# A nanobody interface on a halobacterial DNA polymerase beta domain

The surface covered by the nanobody consists of two helices and a short loop of the target, a DNA polymerase beta domain protein region from Halobacteria. It is rich in acidic side chains, with a small nonpolar patch between the helices. All structures and outcomes described here are computed predictions, and none comes from experiment.

Target sequence: MFQAPVRAFVHRVRESVEEADAIEGLVGIVVFGSVARGTADRGSDIDLFVVVDGDRTTARRLVTDVVGDLRGQRFDGDRFDFEPYVESAASAKRAREKLQEVFEEGLTVYGDDQLQSIRKAVFADE

Starting nanobody: DVQLQASGGGSVQAGGSLRLSCVASQNISYISILGWYRQVPGSQRERVALILGSYIEYAGSVEGRFTISRDNAKNSIYLQMNNLKPEDSAVYYCRAKRGSDYWGQGTQVTVSS

Folding the sequences together gives this model.
Amino acid sequence: MFQAPVRAFVHRVRESVEEADAIEGLVGIVVFGSVARGTADRGSDIDLFVVVDGDRTTARRLVTDVVGDLRGQRFDGDRFDFEPYVESAASAKRAREKLQEVFEEGLTVYGDDQLQSIRKAVFADE
Amino acid sequence: DVQLQASGGGSVQAGGSLRLSCVASQNISYISILGWYRQVPGSQRERVALILGSYIEYAGSVEGRFTISRDNAKNSIYLQMNNLKPEDSAVYYCRAKRGSDYWGQGTQVTVSS
Repeated sequence: MFQAPVRAFVHRVRESVEEADAIEGLVGIVVFGSVARGTADRGSDIDLFVVVDGDRTTARRLVTDVVGDLRGQRFDGDRFDFEPYVESAASAKRAREKLQEVFEEGLTVYGDDQLQSIRKAVFADE
Repeated sequence: DVQLQASGGGSVQAGGSLRLSCVASQNISYISILGWYRQVPGSQRERVALILGSYIEYAGSVEGRFTISRDNAKNSIYLQMNNLKPEDSAVYYCRAKRGSDYWGQGTQVTVSS
């Protein structure tokens, strides 16, 4: 049910990040919430955490545009609501509590080596 | 496939203005990545302006002087070029990306001192 819309989200975000000079790269995308727990139904939002290396404000704008486009699409006849959360690698400390929750329950659908470093940093001193 | 037809180039004195147009063969409302590039003989093609959804980005050399826009109703992309300088002289190409890249044929801009 959720594989196709999540795959589309990942593809569109990667493409957008690759084009914008203000963003060095896409660090990771993690699905969390009811979709990750396996308890989602047709009415559930798809919760997605996006981490970039680069300007967070630009990244939020790009992701908001992607979500707007994807809400207009059907995946096997269904439409989906996406709830994105966007952080930069530099600002990950400010989202530490949220990122701990995301990493504990989430499913990584895109990630590079920097995502693993952030995961370590988020759980460090514990 | 998307076919792009560029126009609006020409010769102008420094300080002048030109507006480039690029007409697409298909509805561009579903295309989120649009741009204008330019190339001087012997150099690599460089990006001048990018539309990425609602996000717009300019090369530093043209920021404040050039404005990219789109008109979905006319399937058109524009580049308004103000306060033109001799170093803006180039062939200008429009670009649309929908999986693959599609390019216009180019339109020559020549700016005299």

Numbering is sequential along each chain, with no antibody scheme applied. On the target, one helix presents R12, E15, S16, E18 and E19, the loop runs from A20 to A22, and the other helix presents T58, R61, L62, D65, V66 and D69. Each mutant is compared with its parent, the best design up to that point. Replacements always refer to the binder.

## The CDR loops across the two helices

The first mutant combines L52V and Y55L in CDR2. L52 rests against the target's S16 and L62, and Y55 against A20, T58, R61 and L62. Following these replacements, the complex is predicted to be more stable, and the mutant becomes the parent. V52 keeps both partners, L55 retains T58 and L62, and the binder's E57 now reaches A20. Smaller aliphatic groups may let the loop sit more snugly, although neither replacement can be credited alone.

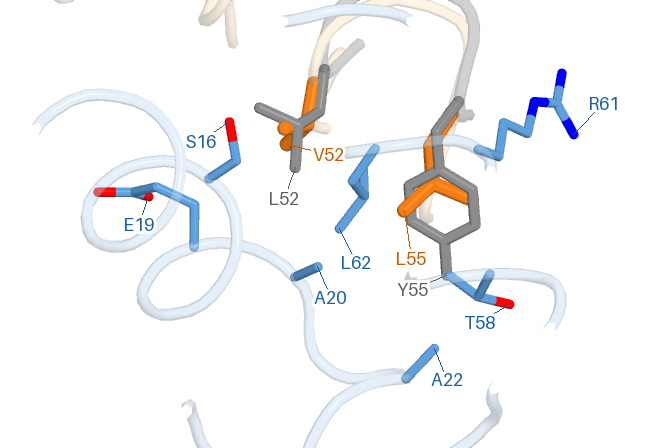
Y55L and L52V near target S16, T58, R61 and L62, with old side chains in gray, new ones in orange and target residues in blue. The close-ups each come from a single predicted structure, whose polar contacts are dashed; the description keeps to bonds found in a majority of the models.

The next mutant carries S32Y in CDR1, G53Y in CDR2 and K97R in CDR3. S32 only grazes the target's R12 and D69, G53 grazes D65, and K97 lies against E15 and forms a salt bridge with E19. The predicted effect on affinity is beneficial, and all three are carried forward. Y32 leans on D69, Y53 covers D65 and V66, and R97 pairs with E15, E18 and E19. The rings probably fill unused space, while arginine's broad guanidinium group suits a cluster of carboxylates. The individual contributions are unresolved.

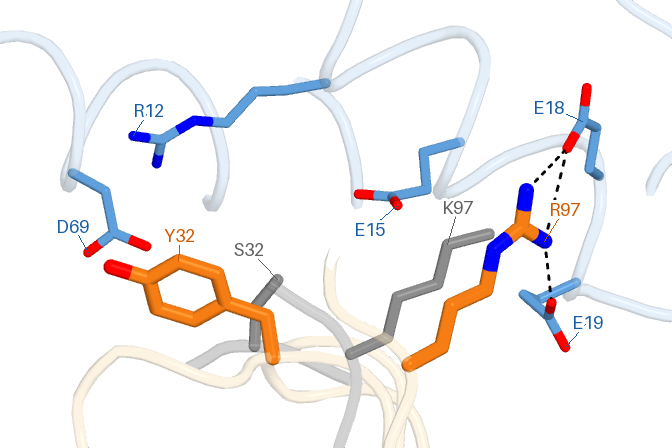
K97R and S32Y with target R12, E15, E18, E19 and D69.

Y53P, L55M and R97G alter the side chains that meet target D65 and V66, T58 and L62, and the glutamate cluster, respectively. Together they greatly weaken predicted binding, so the parent stands. No reliable binding arrangement emerges. Glycine forfeits the salt bridges and proline may distort CDR2, but the causes cannot be separated.

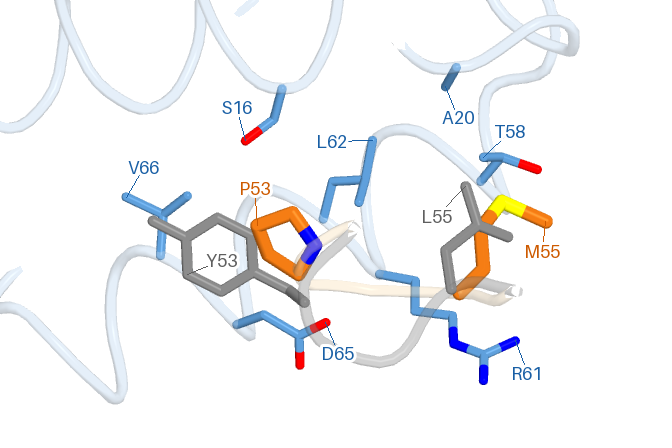
Y53P and L55M overlaid on the parent's pose, near target T58, L62, D65 and V66.

## CDR1 and the residues around CDR2

S29A changes a CDR1 serine that has no persistent contact with the target. If it is made, binding is likely to be comparable, and the parent is kept. Alanine also stays clear of the target, suggesting that the hydroxyl contributes little.

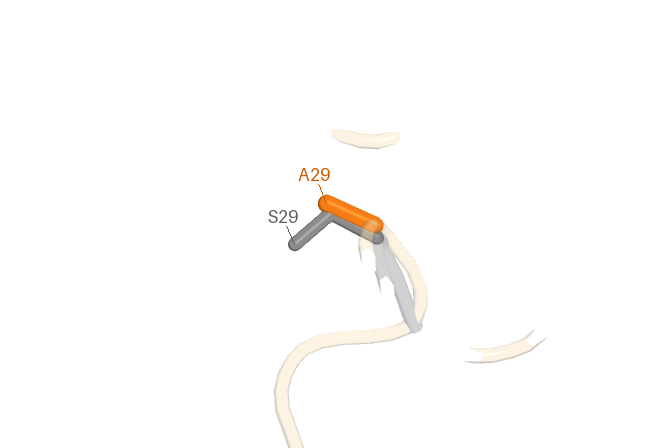
S29A, with no target residue near enough to be drawn.

Y32R and S54Q replace the ring beside target D69 and a serine that hydrogen bonds to R61 and D65 through both backbone and side chain. Following this pair, the modelled complex is far less stable, with no well-defined placement, and the mutant is discarded. Glutamine may be too long for the serine's close bonds, and arginine may be repelled by the target's R12. Either could be responsible.

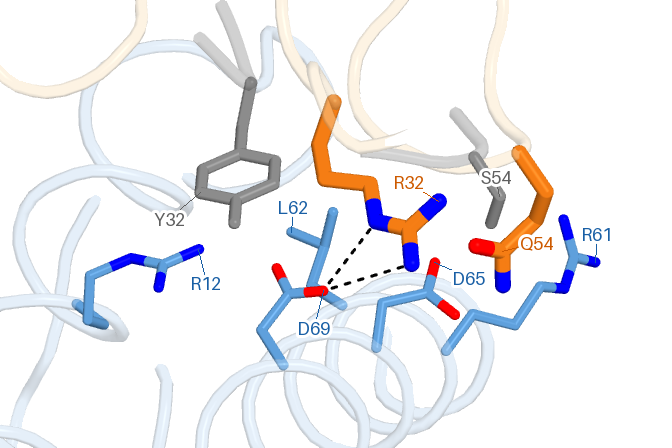
S54Q and Y32R with target R12, R61, D65 and D69.

L50D changes a CDR2 leucine that lies against the target's E19. The expected effect on affinity is strongly detrimental, and L50 stays. The mutant cannot be placed with confidence, probably because it trades a nonpolar contact for a carboxylate directly beside another.

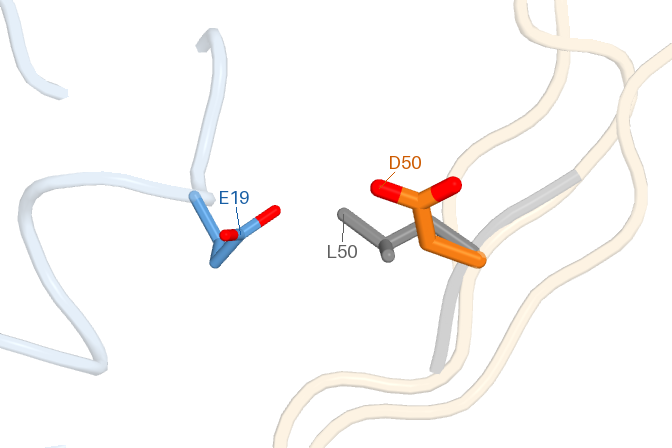
L50D overlaid on the parent's pose, beside target E19.

Consider next Y32F and Y53G, at the tyrosines touching target D69 and the D65 and V66 pair, respectively. These are predicted to hurt binding and are not adopted. F32 spreads over R12, D65, V66 and D69, whereas G53 merely brushes D65. The phenylalanine's wider reach apparently fails to compensate for the missing ring at 53, the missing hydroxyl at 32, or both.

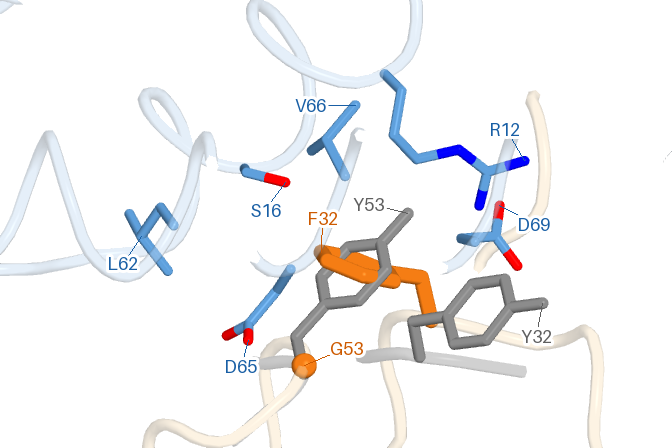
Y32F and Y53G with target R12, D65, V66 and D69.

Y32N and I33Y change adjacent CDR1 residues, the first against target D69 and the second against E15 and E19. If both are made, binding is likely to be much poorer, so the parent remains. The modelled nanobody moves to a different position, with Y33 against the target's R37 and N32 faintly touching G38. A ring at 33 may crowd the original site just as the ring at 32 is lost.

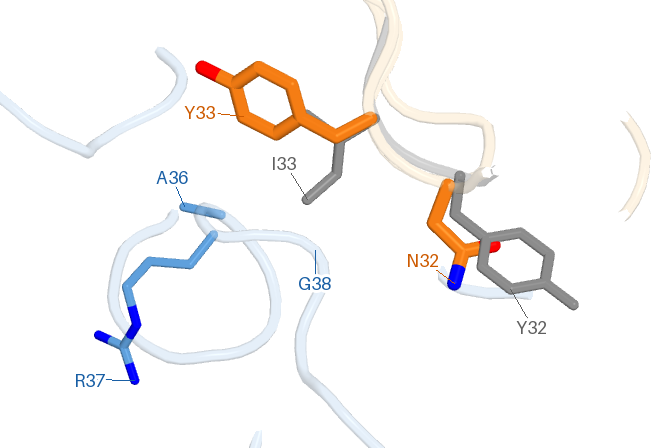
I33Y and Y32N near target A36, R37 and G38, with the parent overlaid on the mutant's pose.

## Polar and nonpolar contacts along the helices

S54T adds a methyl group to the serine bonded to target R61 and D65. Following this replacement, the complex is predicted to be about equally stable, and serine is retained. Threonine preserves the hydrogen bonds and also rests against D65. A short hydroxyl-bearing side chain seems sufficient here.

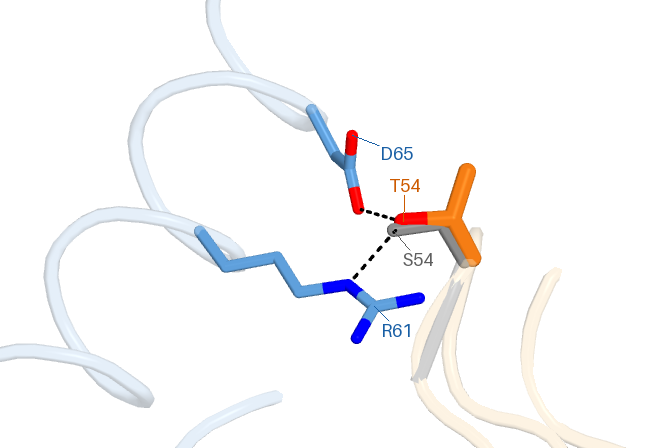
S54T with target R61 and D65.

L55E and R95Y replace the leucine on target T58 and L62 and a CDR3 arginine paired with E19. The computed effect on affinity is severely detrimental, and neither is kept. No dependable pose is found. The pair puts a charge against a largely nonpolar patch and removes a salt bridge, and either could account for the result.

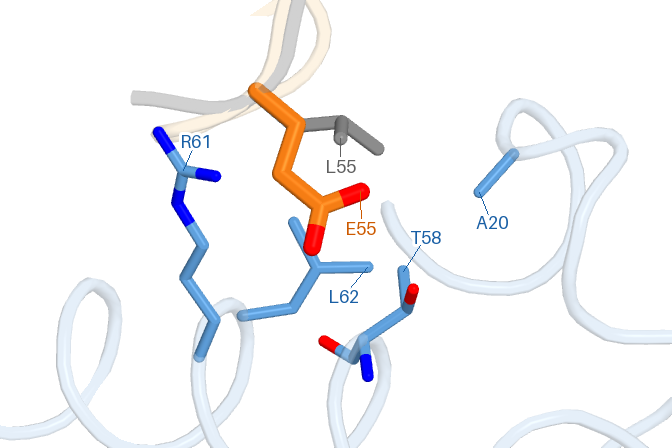
L55E overlaid on the parent's pose, near target A20, T58, R61 and L62.

Y32Q and I33R return to the CDR1 contacts with target D69, E15 and E19. They are predicted to hurt binding badly, and the parent is unchanged. The nanobody has no clear position on the target. Although arginine complements the glutamates in charge, this spot may need isoleucine's compact shape, and the simultaneous loss of Y32 confounds the reading.

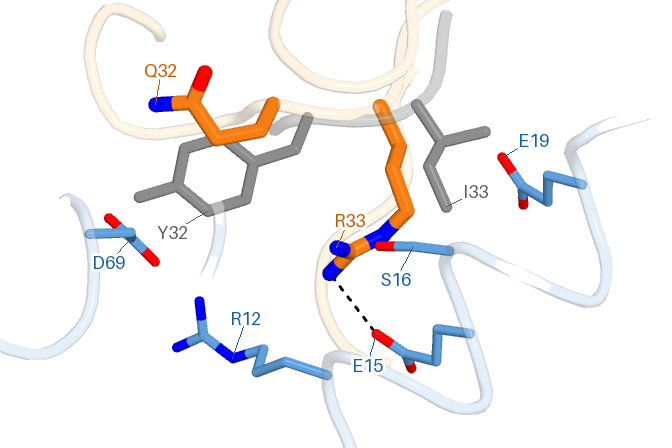
I33R and Y32Q with target R12, E15, E19 and D69.

Y53L, S54T and L55G rewrite the stretch of CDR2 that runs along the target helix from T58 to V66. If all three are made, binding is likely to be far poorer, and the mutant is set aside. Its placement is uncertain. Since S54T alone is tolerated, suspicion falls on the loss of the ring at 53 and the nonpolar side chain at 55.

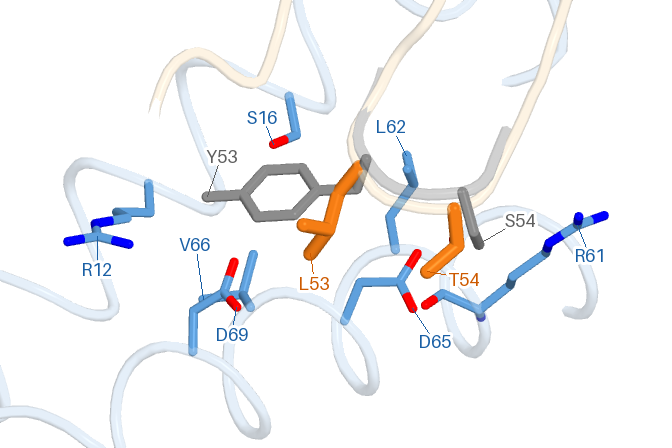
Y53L and S54T overlaid on the parent's pose, near target R61, L62, D65 and V66.

## CDR3, CDR2 and the face around E15 and S16

R98D reverses the charge of a CDR3 residue that only skims the target's E15. Following this replacement, the modelled complex is more stable, and the mutant becomes the parent. D98 makes no lasting target contact. However, the binder's Y32 leaves D69 to lie against R12 and hydrogen bond to E15, while Y53 gains a hydrogen bond to D69. The benefit seems indirect, and the contacts do not reveal how an added acid brings it about.

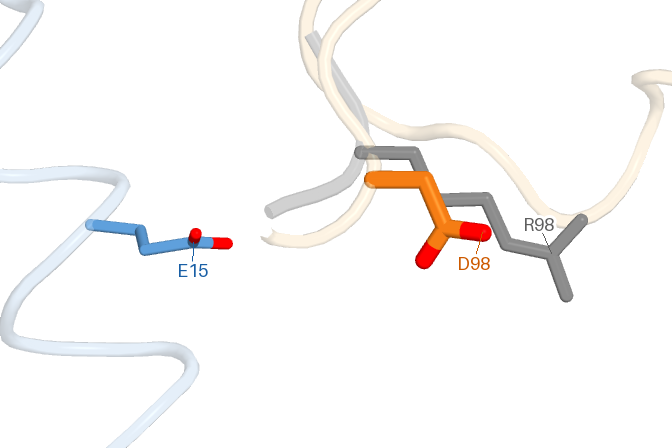
R98D with target E15.

V52N puts an amide in place of the valine touching target S16 and L62. Little or no effect on affinity is expected, and valine stays. N52 gives up L62 but hydrogen bonds to the backbone and side chain of S16. The binder's Y32 returns to D69, while Y53 loses its bond there and touches S16. The gains and losses appear to cancel.

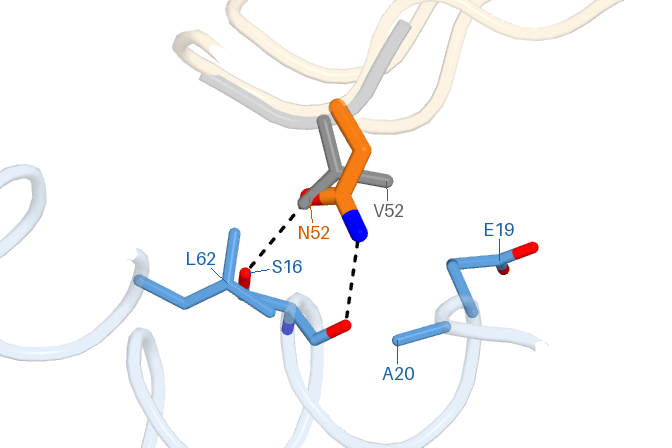
V52N with target S16, E19, A20 and L62.

R97Y concerns the arginine bridging the target's E15, E18 and E19. It is predicted to weaken binding sharply and is not adopted. No convincing complex is obtained. As the only replacement in this mutant, it suggests that a neutral ring cannot stand in for positive charge at the glutamate cluster.

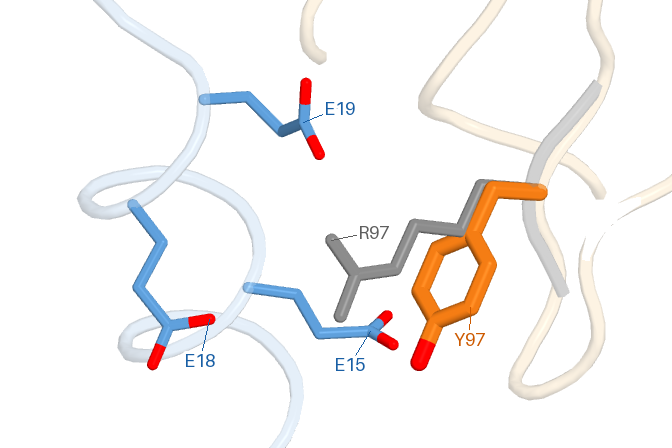
R97Y overlaid on the parent's pose, near target E15, E18 and E19.

V52N, I56S and R97F alter the valine at target S16 and L62, an isoleucine that grazes R61, and the same arginine. If they are combined, binding is likely to be much poorer, and the parent again stands. The pose is unresolved. V52N alone is neutral and R97F resembles R97Y, so the lost salt bridges are the likeliest cause, though I56S may contribute.

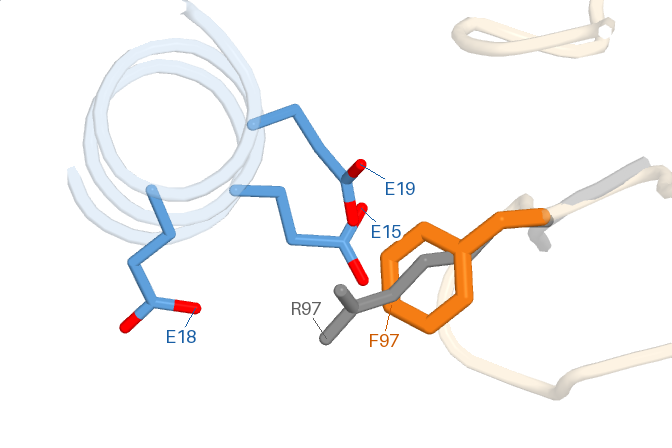
R97F overlaid on the parent's pose, near target E15, E18 and E19.

## Contacts from the target's loop to R12 and D69

Y32W, Y53V and E57R span the interface. Y32 meets the target's R12 and E15, Y53 meets D65, V66 and D69, and E57 hydrogen bonds to the backbone of D21 and A22 despite lying near the D21 carboxylate. Following these replacements, the predicted complex is far less stable and lacks a settled geometry, so none is retained. Arginine might relieve the repulsion from D21, but it cannot accept hydrogen bonds as glutamate does, and both tyrosine hydroxyls also disappear.

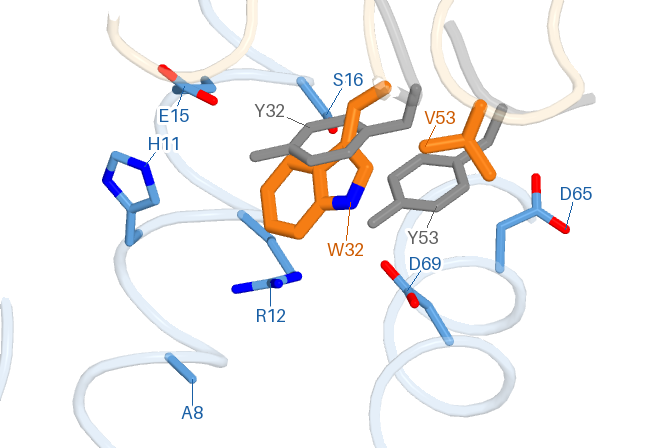
Y32W and Y53V overlaid on the parent's pose, near target R12, E15, D65 and D69.

V52A shortens the side chain between target S16 and L62. The predicted effect on affinity is strongly detrimental, and V52 remains. Alanine loses S16 and scarcely reaches L62, although the binder's L55 gains contact with A20. Leucine, valine and asparagine all reach S16, so alanine probably leaves a gap.

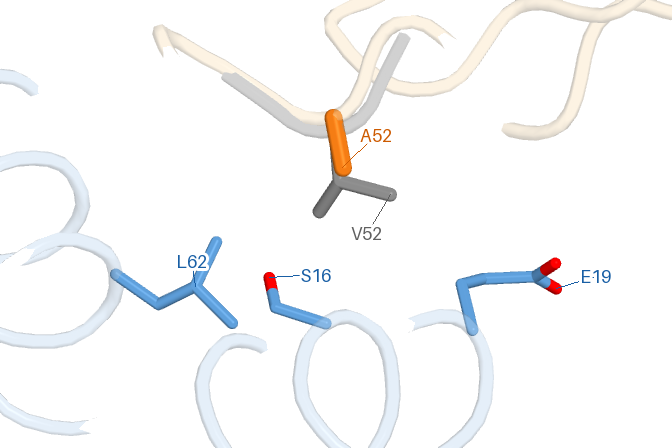
V52A with target S16, E19 and L62.

Y32I replaces the tyrosine that lies against the target's R12 and hydrogen bonds to E15. This is predicted to hurt binding, and tyrosine is kept. Isoleucine still touches R12 but cannot bond to E15, and the binder's R97 loses its salt bridge with E19. The tyrosine may therefore also help to position the nanobody over the glutamates.

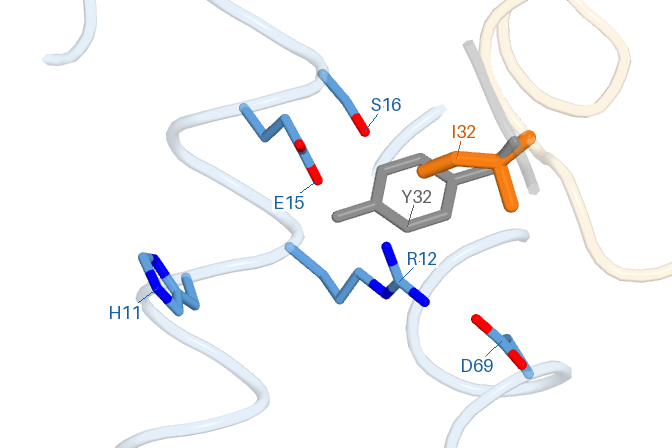
Y32I with target R12, E15, S16 and D69.

## What the target asks of a binder

The best design carries S32Y, L52V, G53Y, Y55L, K97R and R98D. It is predicted to bind far better than the starting nanobody, with a confidently modelled interface.

Final nanobody: DVQLQASGGGSVQAGGSLRLSCVASQNISYIYILGWYRQVPGSQRERVALIVYSLIEYAGSVEGRFTISRDNAKNSIYLQMNNLKPEDSAVYYCRARDGSDYWGQGTQVTVSS

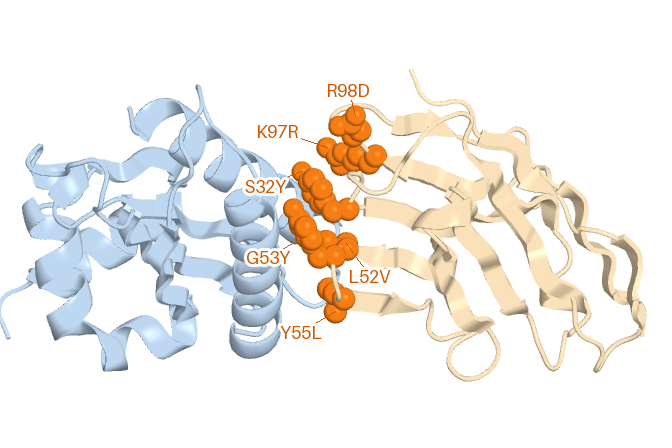
The whole final complex, with the target in pale blue, the binder in pale orange and the side chains that differ from the start as orange spheres.

The predictions favor positive charge aimed at the target's E15, E18, E19 and D21, supplied by the binder's R97, R95 and framework R47, with the clearest evidence for R97. Nonpolar I33 and L50 lie against E19 alongside these salt bridges. Charge preference is local, since aspartate is favored over arginine at the peripheral position 98.

Between the helices, the predictions favor a medium-sized side chain at binder position 52, either valine or asparagine, and the best design has leucine at 55 against the target's T58 and L62. Serine or threonine at 54 bonds to R61 and D65, while E57 holds the backbone of the target's loop. Tyrosines at 32 and 53 offer both a broad surface and a hydroxyl, for target E15 and D69 respectively.

The replacements most clearly disfavored are an acid at 50, a neutral ring at 97, alanine at 52 and isoleucine at 32. Changes at 33, 57 and 95, and departures from Y53 or L55, also warrant caution, although they fare poorly only as parts of combined mutants and are never tested alone.